# Nanobody variants against a bacterial DUF4926 domain-containing protein

The target is a bacterial DUF4926 domain-containing protein: MKLLDIVALTEDLPEQQLCKGQVGTIVEVYDFENFEVEFVDLQGKTYAVETLSANQVIHLHYQRLSRSTK

The starting nanobody, numbered sequentially along its chain, is: EVQLVESGGGLVQPGGSLTLSCAASGFTSSIGAMAWYRQAPGKKRELVAYILQSGRIWYMKSVKGRFTISRDNAKNSVYLQMNSLRAEDTAVYYCAARRVFEPYLYWGQGTLVTVSS

This is the structural model for those sequences.
């Protein structure tokens, strides 16, 4: 997980009023396991910023993987 | 068709300043993130700074306090003010941008910054 990765929640976070499948951006990497994630609505407005662990998110990919270009 | 065009690179002495500019065109929707990366010869490309549509800003440790990123949403442009330049800042600087929610980054062609006596 690195800065600017697009991630989705893998679980509900009811105390933060967030649910599984919500999409956010990694905006800070504190260490290997801990990240800050910004959640925005469809207009790009921030509605949450949460510190999350690696097991609470999944990295979203948009393109086919290419290993030949490194 | 999306294009990112960097400008402002050049040769500068240590302690000097440069301003990089990047103009984005062909985005039909809001640009969710704009960023500057750099790549020195023989090194991996690294994120220097980003600025999000929300106004959130981040800098890599070695440039914090010396570099300032800003964006002009009306012009779809991002800027990098580089002050107190060091030889270690010598690299090709790349502008990058992406749409909201999309993981694909669009890249510019790069602009060379050389910091040398």
């Amino acid at each position: 997980m690195k800065l600017l990765d697009i991630v989705a929640l893998t679980e509900d976070l009811p105390e933060q009023q967030l649910c599984k499948g919500q999409v956010g951006t990694i905006v800070e990497v504190y260490d290997f396991e801990n990240f800050e994630v910004e959640f925005v609505d469809l207009q790009g407005k921030t509605y949450a910023v949460e510190t999350l662990s690696a097991n609470q998110v999944i990295h979203l990919h948009y393109q086919r993987l290419s290993r030949s270009t490194k | 068709e999306v294009q990112l065009v960097e400008s402002g690179g050049g040769l500068v002495q240590p302690g000097g300043s440069l301003t990089l500019s990047c103009a984005a065109s062909g985005f039909t929707s809001s640009i969710g993130a704009m960023a500057w990366y750099r790549q020195a010869p023989g090194k991996k490309r690294e994120l220097v700074a980003y600025i999000l549509q929300s106004g959130r800003i981040w800098y890599m440790k070695s440039v914090k306090g010396r570099f300032t990123i800003s964006r002009d949403n009306a012009k779809n442009s991002v800027y990098l003010q580089m002050n107190s330049l060091r030889a270690e800042d010598t690299a090709v600087y790349y502008c990058a941008a992406r749409r909201v929610f999309e993981p694909y980054l669009y890249w510019g062609q790069g602009t060379l910054v050389t910091v040398s006596s």

All structures and outcomes described here are computed predictions, plausible but not confirmed by measurement.

## Arg56 in CDR2 and accompanying positions

The first variant changes binder arginine 56 to tyrosine. In the starting design, which is the initial baseline, Arg56 lies against target Val27 and forms a salt bridge with target Glu36. Predicted binding is weaker. The variant cannot be placed reliably on the target, so its contacts are unknown. Tyrosine offers a nonpolar surface but no positive charge, which suggests that the loss of the salt bridge matters.

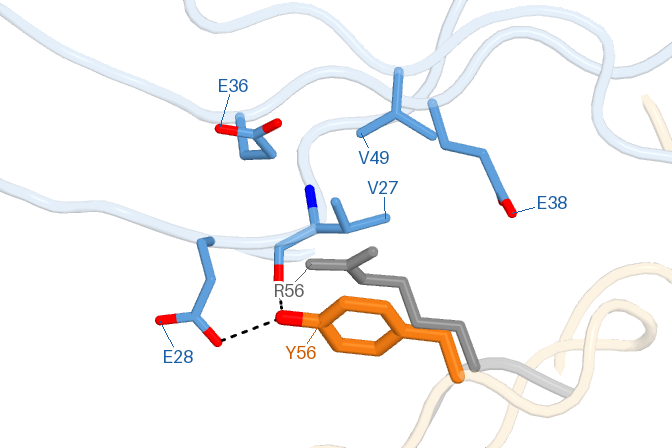
Binder arginine 56 to tyrosine, with the old side chain in gray, the new one in orange, and target Val27, Glu28, Glu36, Glu38 and Val49 in blue. In every panel, a dashed line is a polar contact in that particular model; the text goes by what most predictions agree on, which may be fewer bonds.

The next variant changes binder serine 54 to lysine and arginine 56 to glutamate. Ser54 hydrogen-bonds to target Glu38, while Arg56 pairs with target Glu36. The modelled interaction gets much weaker, and no dependable arrangement of the complex emerges. A glutamate facing these acidic residues would probably be repelled, although the lysine may also contribute.

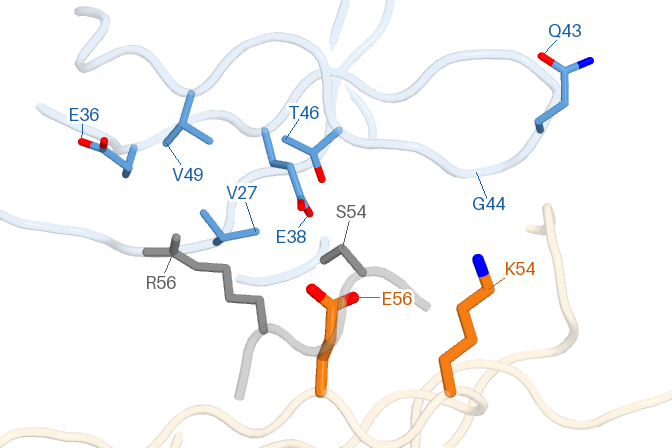
Binder serine 54 to lysine and arginine 56 to glutamate, near target Val27, Glu36, Glu38 and Gly44.

Binder arginine 56 to lysine is then combined with glutamate 102 to leucine. Arg56 contacts target Val27 and Glu36, whereas Glu102, in CDR3, only grazes target Ile6 and Tyr62. This pair gives weaker predicted binding and an uncertain placement. Lysine keeps the positive charge but may not reproduce the hydrogen-bond geometry of arginine's flat guanidinium group. An effect of Leu102 cannot be excluded.

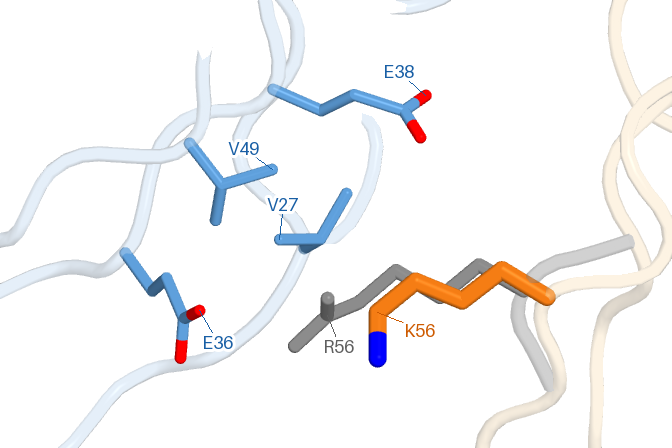
Binder arginine 56 to lysine, overlaid on the baseline pose with target Val27, Glu36, Glu38 and Val49.

Another variant changes binder arginine 56 to methionine and tryptophan 58 to lysine. Arg56 is the partner of target Glu36, and Trp58 rests against target Leu3. The modelled interaction gets weaker, with no trustworthy contacts to inspect. Methionine is long but uncharged, and lysine puts a charge where an aromatic ring meets a leucine, so either change could be responsible.

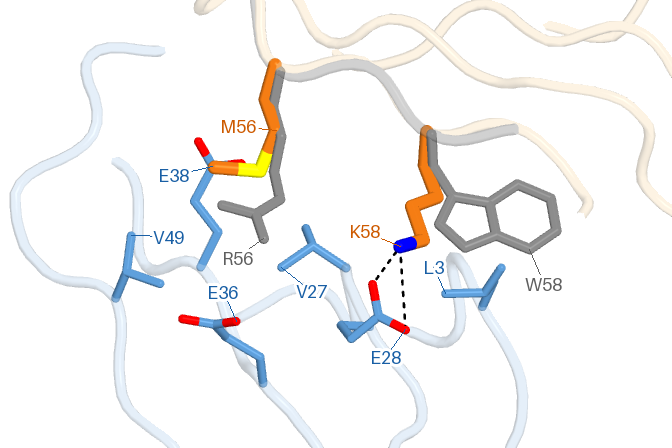
Binder arginine 56 to methionine and tryptophan 58 to lysine, beside target Leu3, Val27 and Glu36.

Binder arginine 56 to alanine is paired with proline 103 to tyrosine. Arg56 reaches target Val27 and Glu36, and Pro103, in CDR3, sits against target Ile6 and Tyr62. Predicted binding is much weaker, and the binder's position is unresolved. Alanine is probably too short for either of arginine's contacts, while tyrosine adds bulk and removes proline's restraint on the loop.

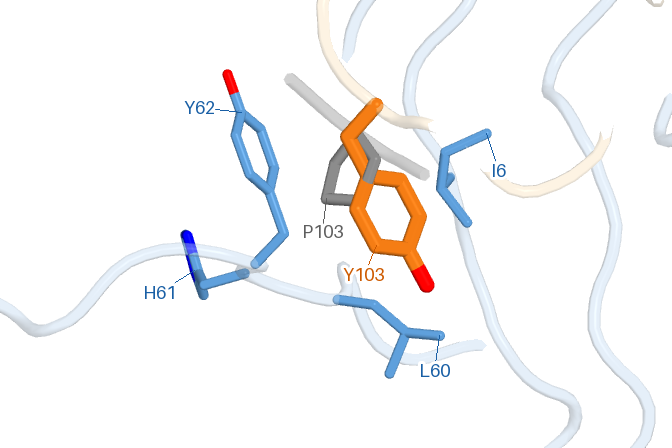
Binder proline 103 to tyrosine, with target Ile6, Leu60, His61 and Tyr62.

Changing binder arginine 56 to glutamine and tryptophan 58 to leucine again involves the residues that meet target Val27, Glu36 and Leu3. The result is a much weaker modelled interaction without a well-defined complex. Glutamine cannot form a salt bridge, and leucine offers less surface than tryptophan, so the two effects may add. The starting design remains the baseline.

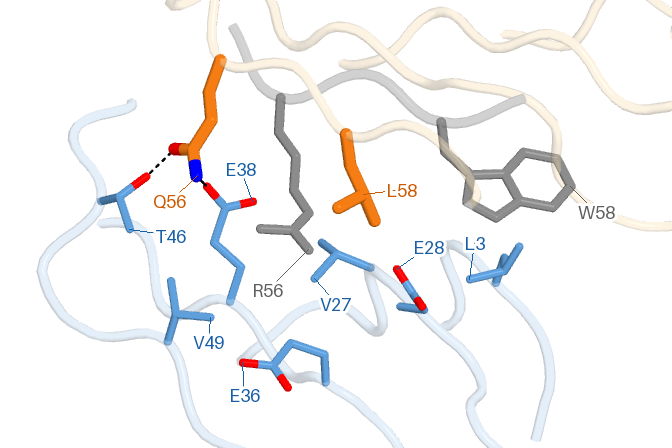
Binder arginine 56 to glutamine and tryptophan 58 to leucine, near target Leu3, Val27, Glu36 and Glu38.

## CDR3, CDR1 and the target loop around Leu42

The next variant changes binder valine 100 to leucine and phenylalanine 101 to leucine. Val100 makes only marginal contact with target Val40, Asp41 and Gly44, while Phe101 lies across target Val23, Val40, Asp41 and Leu42. Predicted binding is stronger, and both changes enter the baseline.

Leu100 now rests against target Leu42 and Gly44, and Leu101 retains target Val23 and Val40. Binder Gln53 also gains a hydrogen bond to the backbone of target Gln43. The leucines appear to divide this surface well, one reaching the loop and the other covering the strand valines, but neither can be credited alone.

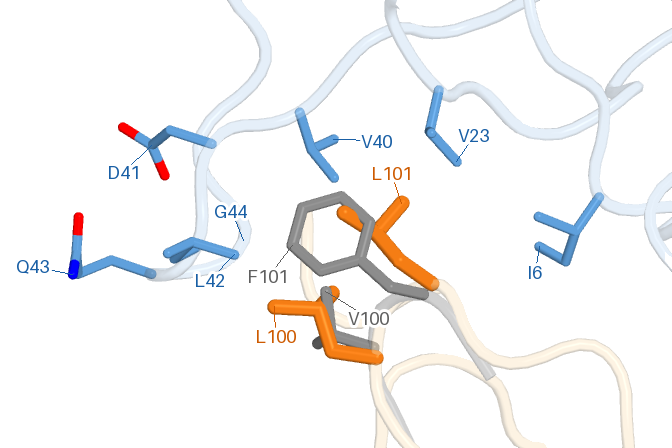
Binder valine 100 to leucine and phenylalanine 101 to leucine, with target Val23, Val40, Asp41, Leu42 and Gly44.

On this baseline, binder serine 30 to isoleucine accompanies arginine 98 to glycine. Ser30, in CDR1, has no consistent target contact. Arg98 touches target Leu4 and Ile6 and hydrogen-bonds to the Leu4 backbone. The modelled interaction gets stronger, and both changes are carried forward.

Ile30 leans against target Gln43, Gly98 makes no persistent contact, and the hydrogen bond from binder Gln53 to the Gln43 backbone disappears. The gain may come from the added nonpolar surface at position 30, from removing a bulky charged group beside hydrophobic target residues, or from both.

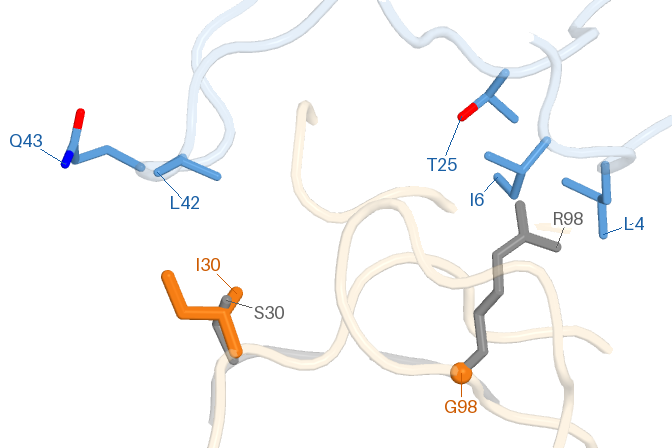
Binder serine 30 to isoleucine and arginine 98 to glycine, with target Leu4, Ile6 and Gln43.

## CDR2 and CDR3 across the target strands

Binder tryptophan 58 to leucine is next combined with leucine 100 to phenylalanine. Trp58 covers target Leu3, and Leu100 meets target Leu42 and Gly44. Predicted binding is much weaker, and the complex has no reliable geometry. The smaller residue at 58 may leave Leu3 poorly covered, and a rigid ring at 100 may fit the loop less well than leucine does.

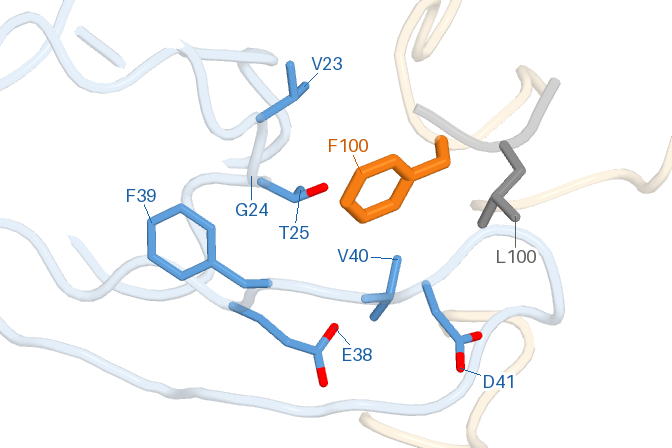
Binder leucine 100 to phenylalanine, superimposed on the baseline pose with target Val23, Thr25, Val40 and Asp41.

Within CDR2, a variant changes binder tyrosine 50 to proline and serine 54 to asparagine. Tyr50 lies against target Leu4 and Val27 and hydrogen-bonds to the Val27 backbone, while Ser54 bonds to target Glu38. The modelled interaction gets much weaker, leaving the new contacts undetermined. Proline has neither the aromatic ring nor the hydroxyl and could distort the binder's backbone, though its effect is not separated from that of Asn54.

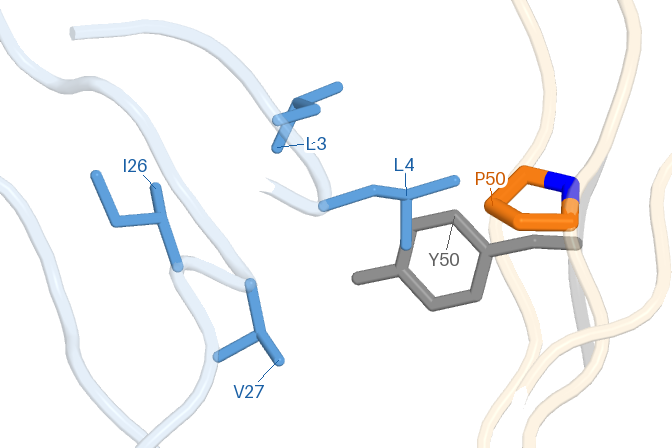
Binder tyrosine 50 to proline, beside target Leu3, Leu4, Ile26 and Val27.

Another pairing changes binder leucine 52 to methionine and leucine 100 to glutamine. Leu52 lightly brushes target Leu4, Thr25, Val27 and Glu38, and Leu100 contacts target Leu42 and Gly44. Predicted binding becomes much weaker, with no settled placement. A polar amide is probably a poor partner for Leu42, and methionine may alter the fit of CDR2 over the strands.

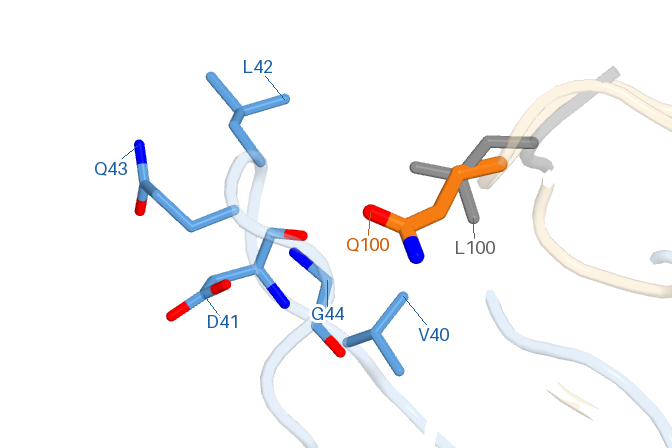
Binder leucine 100 to glutamine, with the target segment from Val40 to Gly44.

Binder serine 54 to glutamate is tested with leucine 101 to valine. Ser54 hydrogen-bonds to target Glu38, and Leu101 sits on target Val23 and Val40. Here the modelled interaction gets much weaker, and the binding arrangement is uncertain. Repulsion between the glutamates is a likely factor, as is the shorter reach of valine.

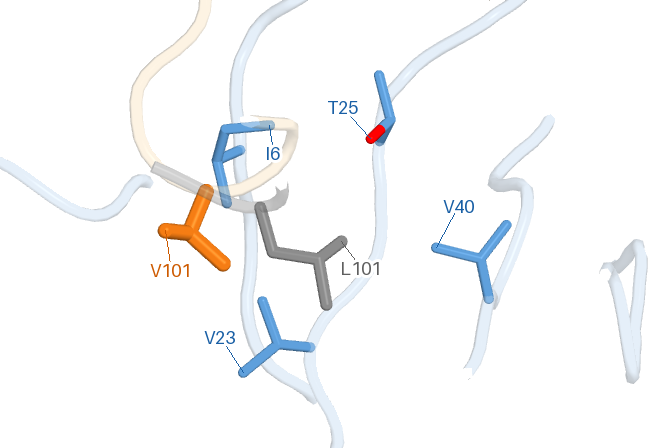
Binder leucine 101 to valine, overlaid on the baseline pose with target Ile6, Val23, Thr25 and Val40.

## Positions facing target Leu4, Ile6 and Val23

A single change, binder alanine 35 to valine, enlarges a CDR1 residue that only just reaches target Leu4. Predicted binding is much weaker. Val35 still makes only glancing contact with Leu4, while binder Pro103 loses target Leu60 and His61, and binder Tyr104 loses target Gln63. These losses elsewhere suggest that the branched side chain shifts CDR3, so a residue with little direct contact can still shape the interface.

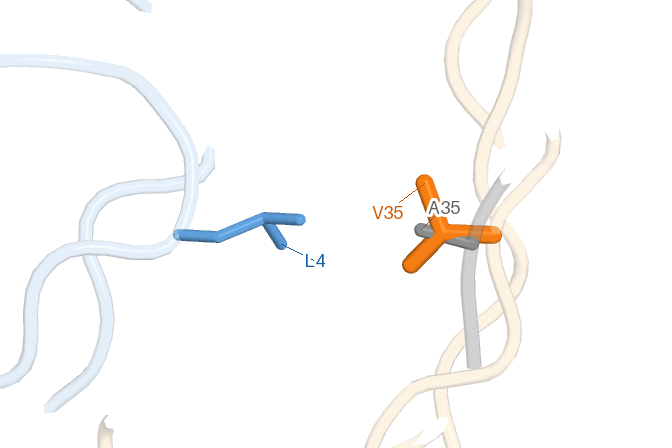
Binder alanine 35 to valine, next to target Leu4.

Binder leucine 101 to methionine is also made alone, at the position that covers target Val23 and Val40. The modelled interaction gets weaker. Met101 keeps both valines and additionally reaches target Leu42, so the contacts do not explain the result. One possibility is that the more flexible methionine is costlier to hold in place.

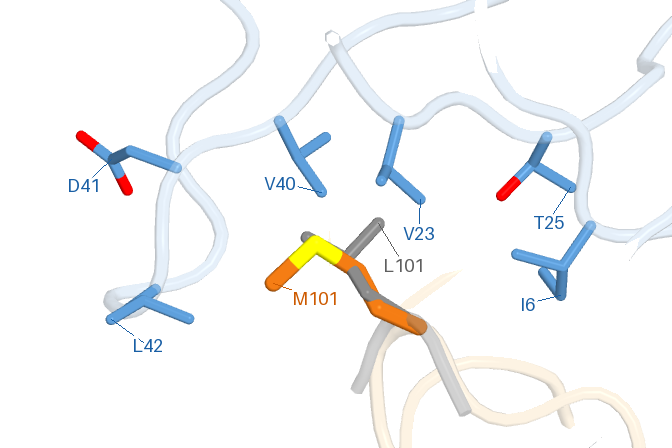
Binder leucine 101 to methionine, with target Ile6, Val23, Val40 and Leu42.

The next variant changes binder glycine 98 to asparagine, at a position with no persistent target contact. Predicted binding is stronger, and Asn98 joins the baseline. The new side chain merely skims target Ile6. Elsewhere, binder Ser54 gains a backbone-to-backbone hydrogen bond with target Gly44, and binder Tyr104 loses its contact with target Gln63. The benefit is probably indirect: asparagine may restrain CDR3 more than glycine does, without the bulk and charge of the original arginine.

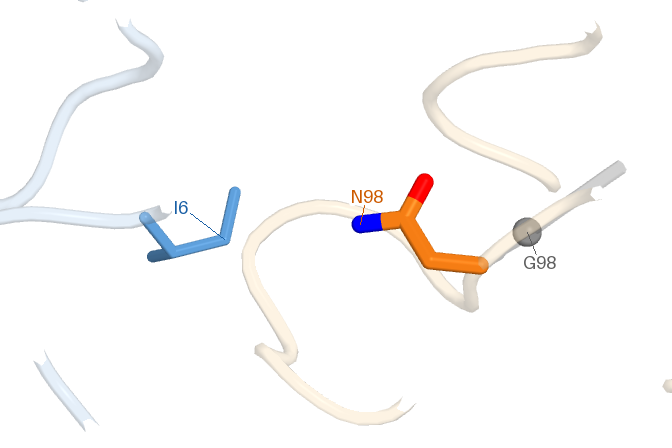
Binder glycine 98 to asparagine, next to target Ile6.

## The contacts of binder Leu101, Pro103 and Ser54

Binder leucine 101 to isoleucine is combined with proline 103 to serine. Leu101 covers target Val23 and Val40, and Pro103 nestles among target Ile6, Leu60, His61 and Tyr62. The modelled interaction gets weaker. Ile101 touches the valines only loosely, Ser103 retains only Ile6, and the backbone bond between binder Ser54 and target Gly44 is lost. Both sites appear to loosen, perhaps because isoleucine branches closer to the backbone and serine lacks proline's nonpolar ring.

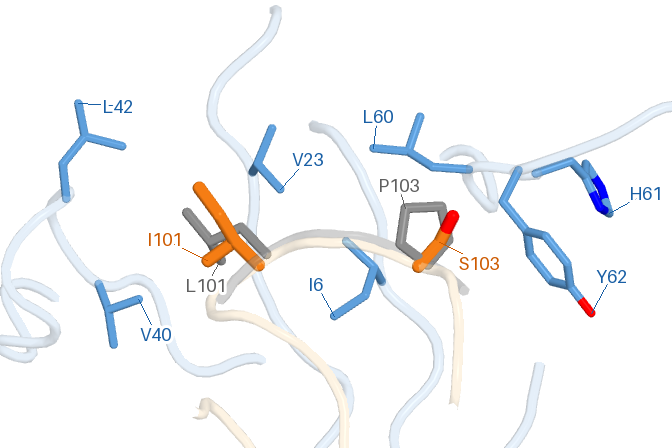
Binder leucine 101 to isoleucine and proline 103 to serine, with target Ile6, Val23, Val40, Leu60, His61 and Tyr62.

Another variant changes binder serine 54 to tyrosine and leucine 101 to tyrosine. Ser54 hydrogen-bonds to target Glu38 and Gly44, and Leu101 contacts target Val23 and Val40. Much weaker predicted binding follows, and the binder cannot be positioned with confidence. A large ring may crowd the site that serine occupies, while Tyr101 would bring bulk and a hydroxyl to a nonpolar patch.

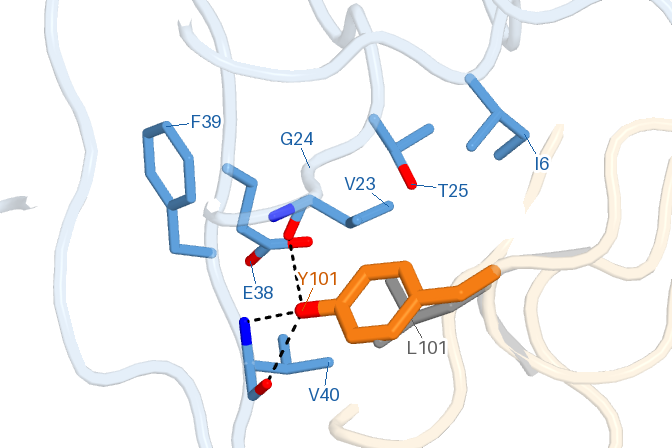
Binder leucine 101 to tyrosine, near target Ile6, Val23, Thr25, Glu38 and Val40.

Binder serine 54 to glycine is paired with proline 103 to methionine. Ser54 bonds to target Glu38 and Gly44, while Pro103 meets target Ile6 and the stretch from Leu60 to Tyr62. The modelled interaction gets much weaker. Gly54 loses both hydrogen bonds and only grazes Gly44. Met103 keeps target Ile6, Leu60 and Tyr62 and exchanges His61 for Asp5 and His59. This broader contact apparently fails to offset the lost bonds or the added flexibility of both loops.

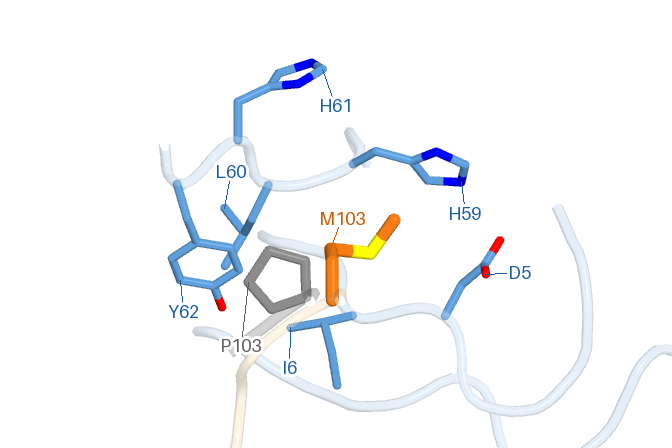
Binder proline 103 to methionine, with target Asp5, Ile6 and His59 to Tyr62.

Binder serine 54 to asparagine is then tested alone, replacing the residue that bonds to target Glu38 and the Gly44 backbone. Predicted binding is weaker. Asn54 hydrogen-bonds to target Glu38 and Thr46 but loses the backbone link to Gly44, whose backbone now bonds to binder Gln53. The new bonds do not evidently compensate, perhaps because the smaller serine lets the two backbones approach more closely.

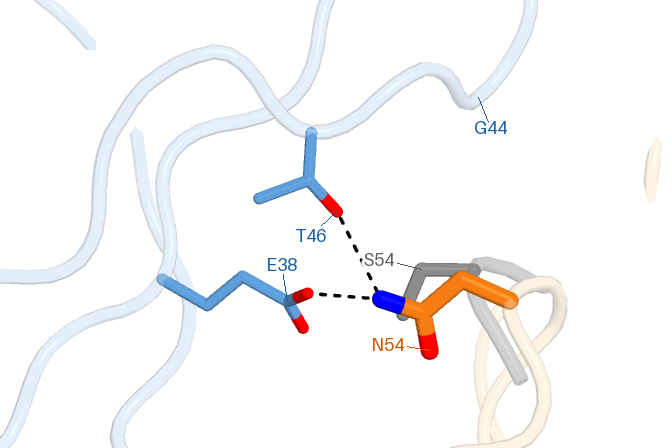
Binder serine 54 to asparagine, with target Glu38, Gly44 and Thr46.

## The complete interface

The best design overall carries serine 30 to isoleucine, arginine 98 to asparagine (by way of glycine), valine 100 to leucine and phenylalanine 101 to leucine. Its predicted binding is much stronger than that of the starting design, and its interface is modelled with confidence.

Its sequence is: EVQLVESGGGLVQPGGSLTLSCAASGFTSIIGAMAWYRQAPGKKRELVAYILQSGRIWYMKSVKGRFTISRDNAKNSVYLQMNSLRAEDTAVYYCAANRLLEPYLYWGQGTLVTVSS

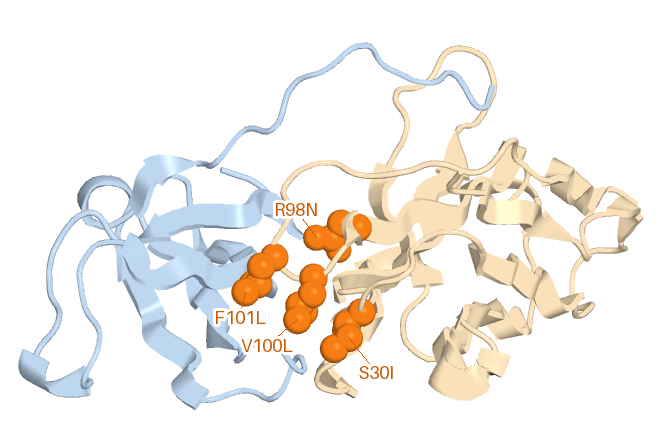
The whole final complex, with the target in pale blue, the binder in pale orange and the side chains that differ from the start as orange spheres.

In CDR2, the predictions favor polar groups matched to the target's acidic residues and backbone. Binder Arg56 pairs with target Glu36, and a small serine at binder position 54 bonds to target Glu38 and Gly44. Around them, aromatic and aliphatic residues cover nonpolar surface: binder Tyr50 lies on target Leu4 and Val27 and bonds to the Val27 backbone, while binder Trp58 and framework Leu47 cover target Leu3.

In CDR3 and CDR1, the predictions favor nonpolar side chains of moderate size. Binder Leu100 meets target Leu42 and Gly44, binder Leu101 covers target Val23 and Val40, and binder Ile30 rests on target Gln43. Binder Pro103 fits between target Ile6 and the loop from Leu60 to Tyr62. Binder Ala35 and Asn98 seem to help indirectly, by supporting the placement of the loops.

The predictions disfavor valine at binder position 35, asparagine at 54, tyrosine at 56 and methionine at 101, each tested alone. With less certainty, the paired changes argue against any other tested replacement of Arg56, acidic residues opposite target Glu36 and Glu38, aromatic rings at binder positions 100 and 101, and the loss of binder Tyr50, Trp58 or Pro103. Overall, the predictions favor a close fit of shape and charge over side chains that simply reach more of the target.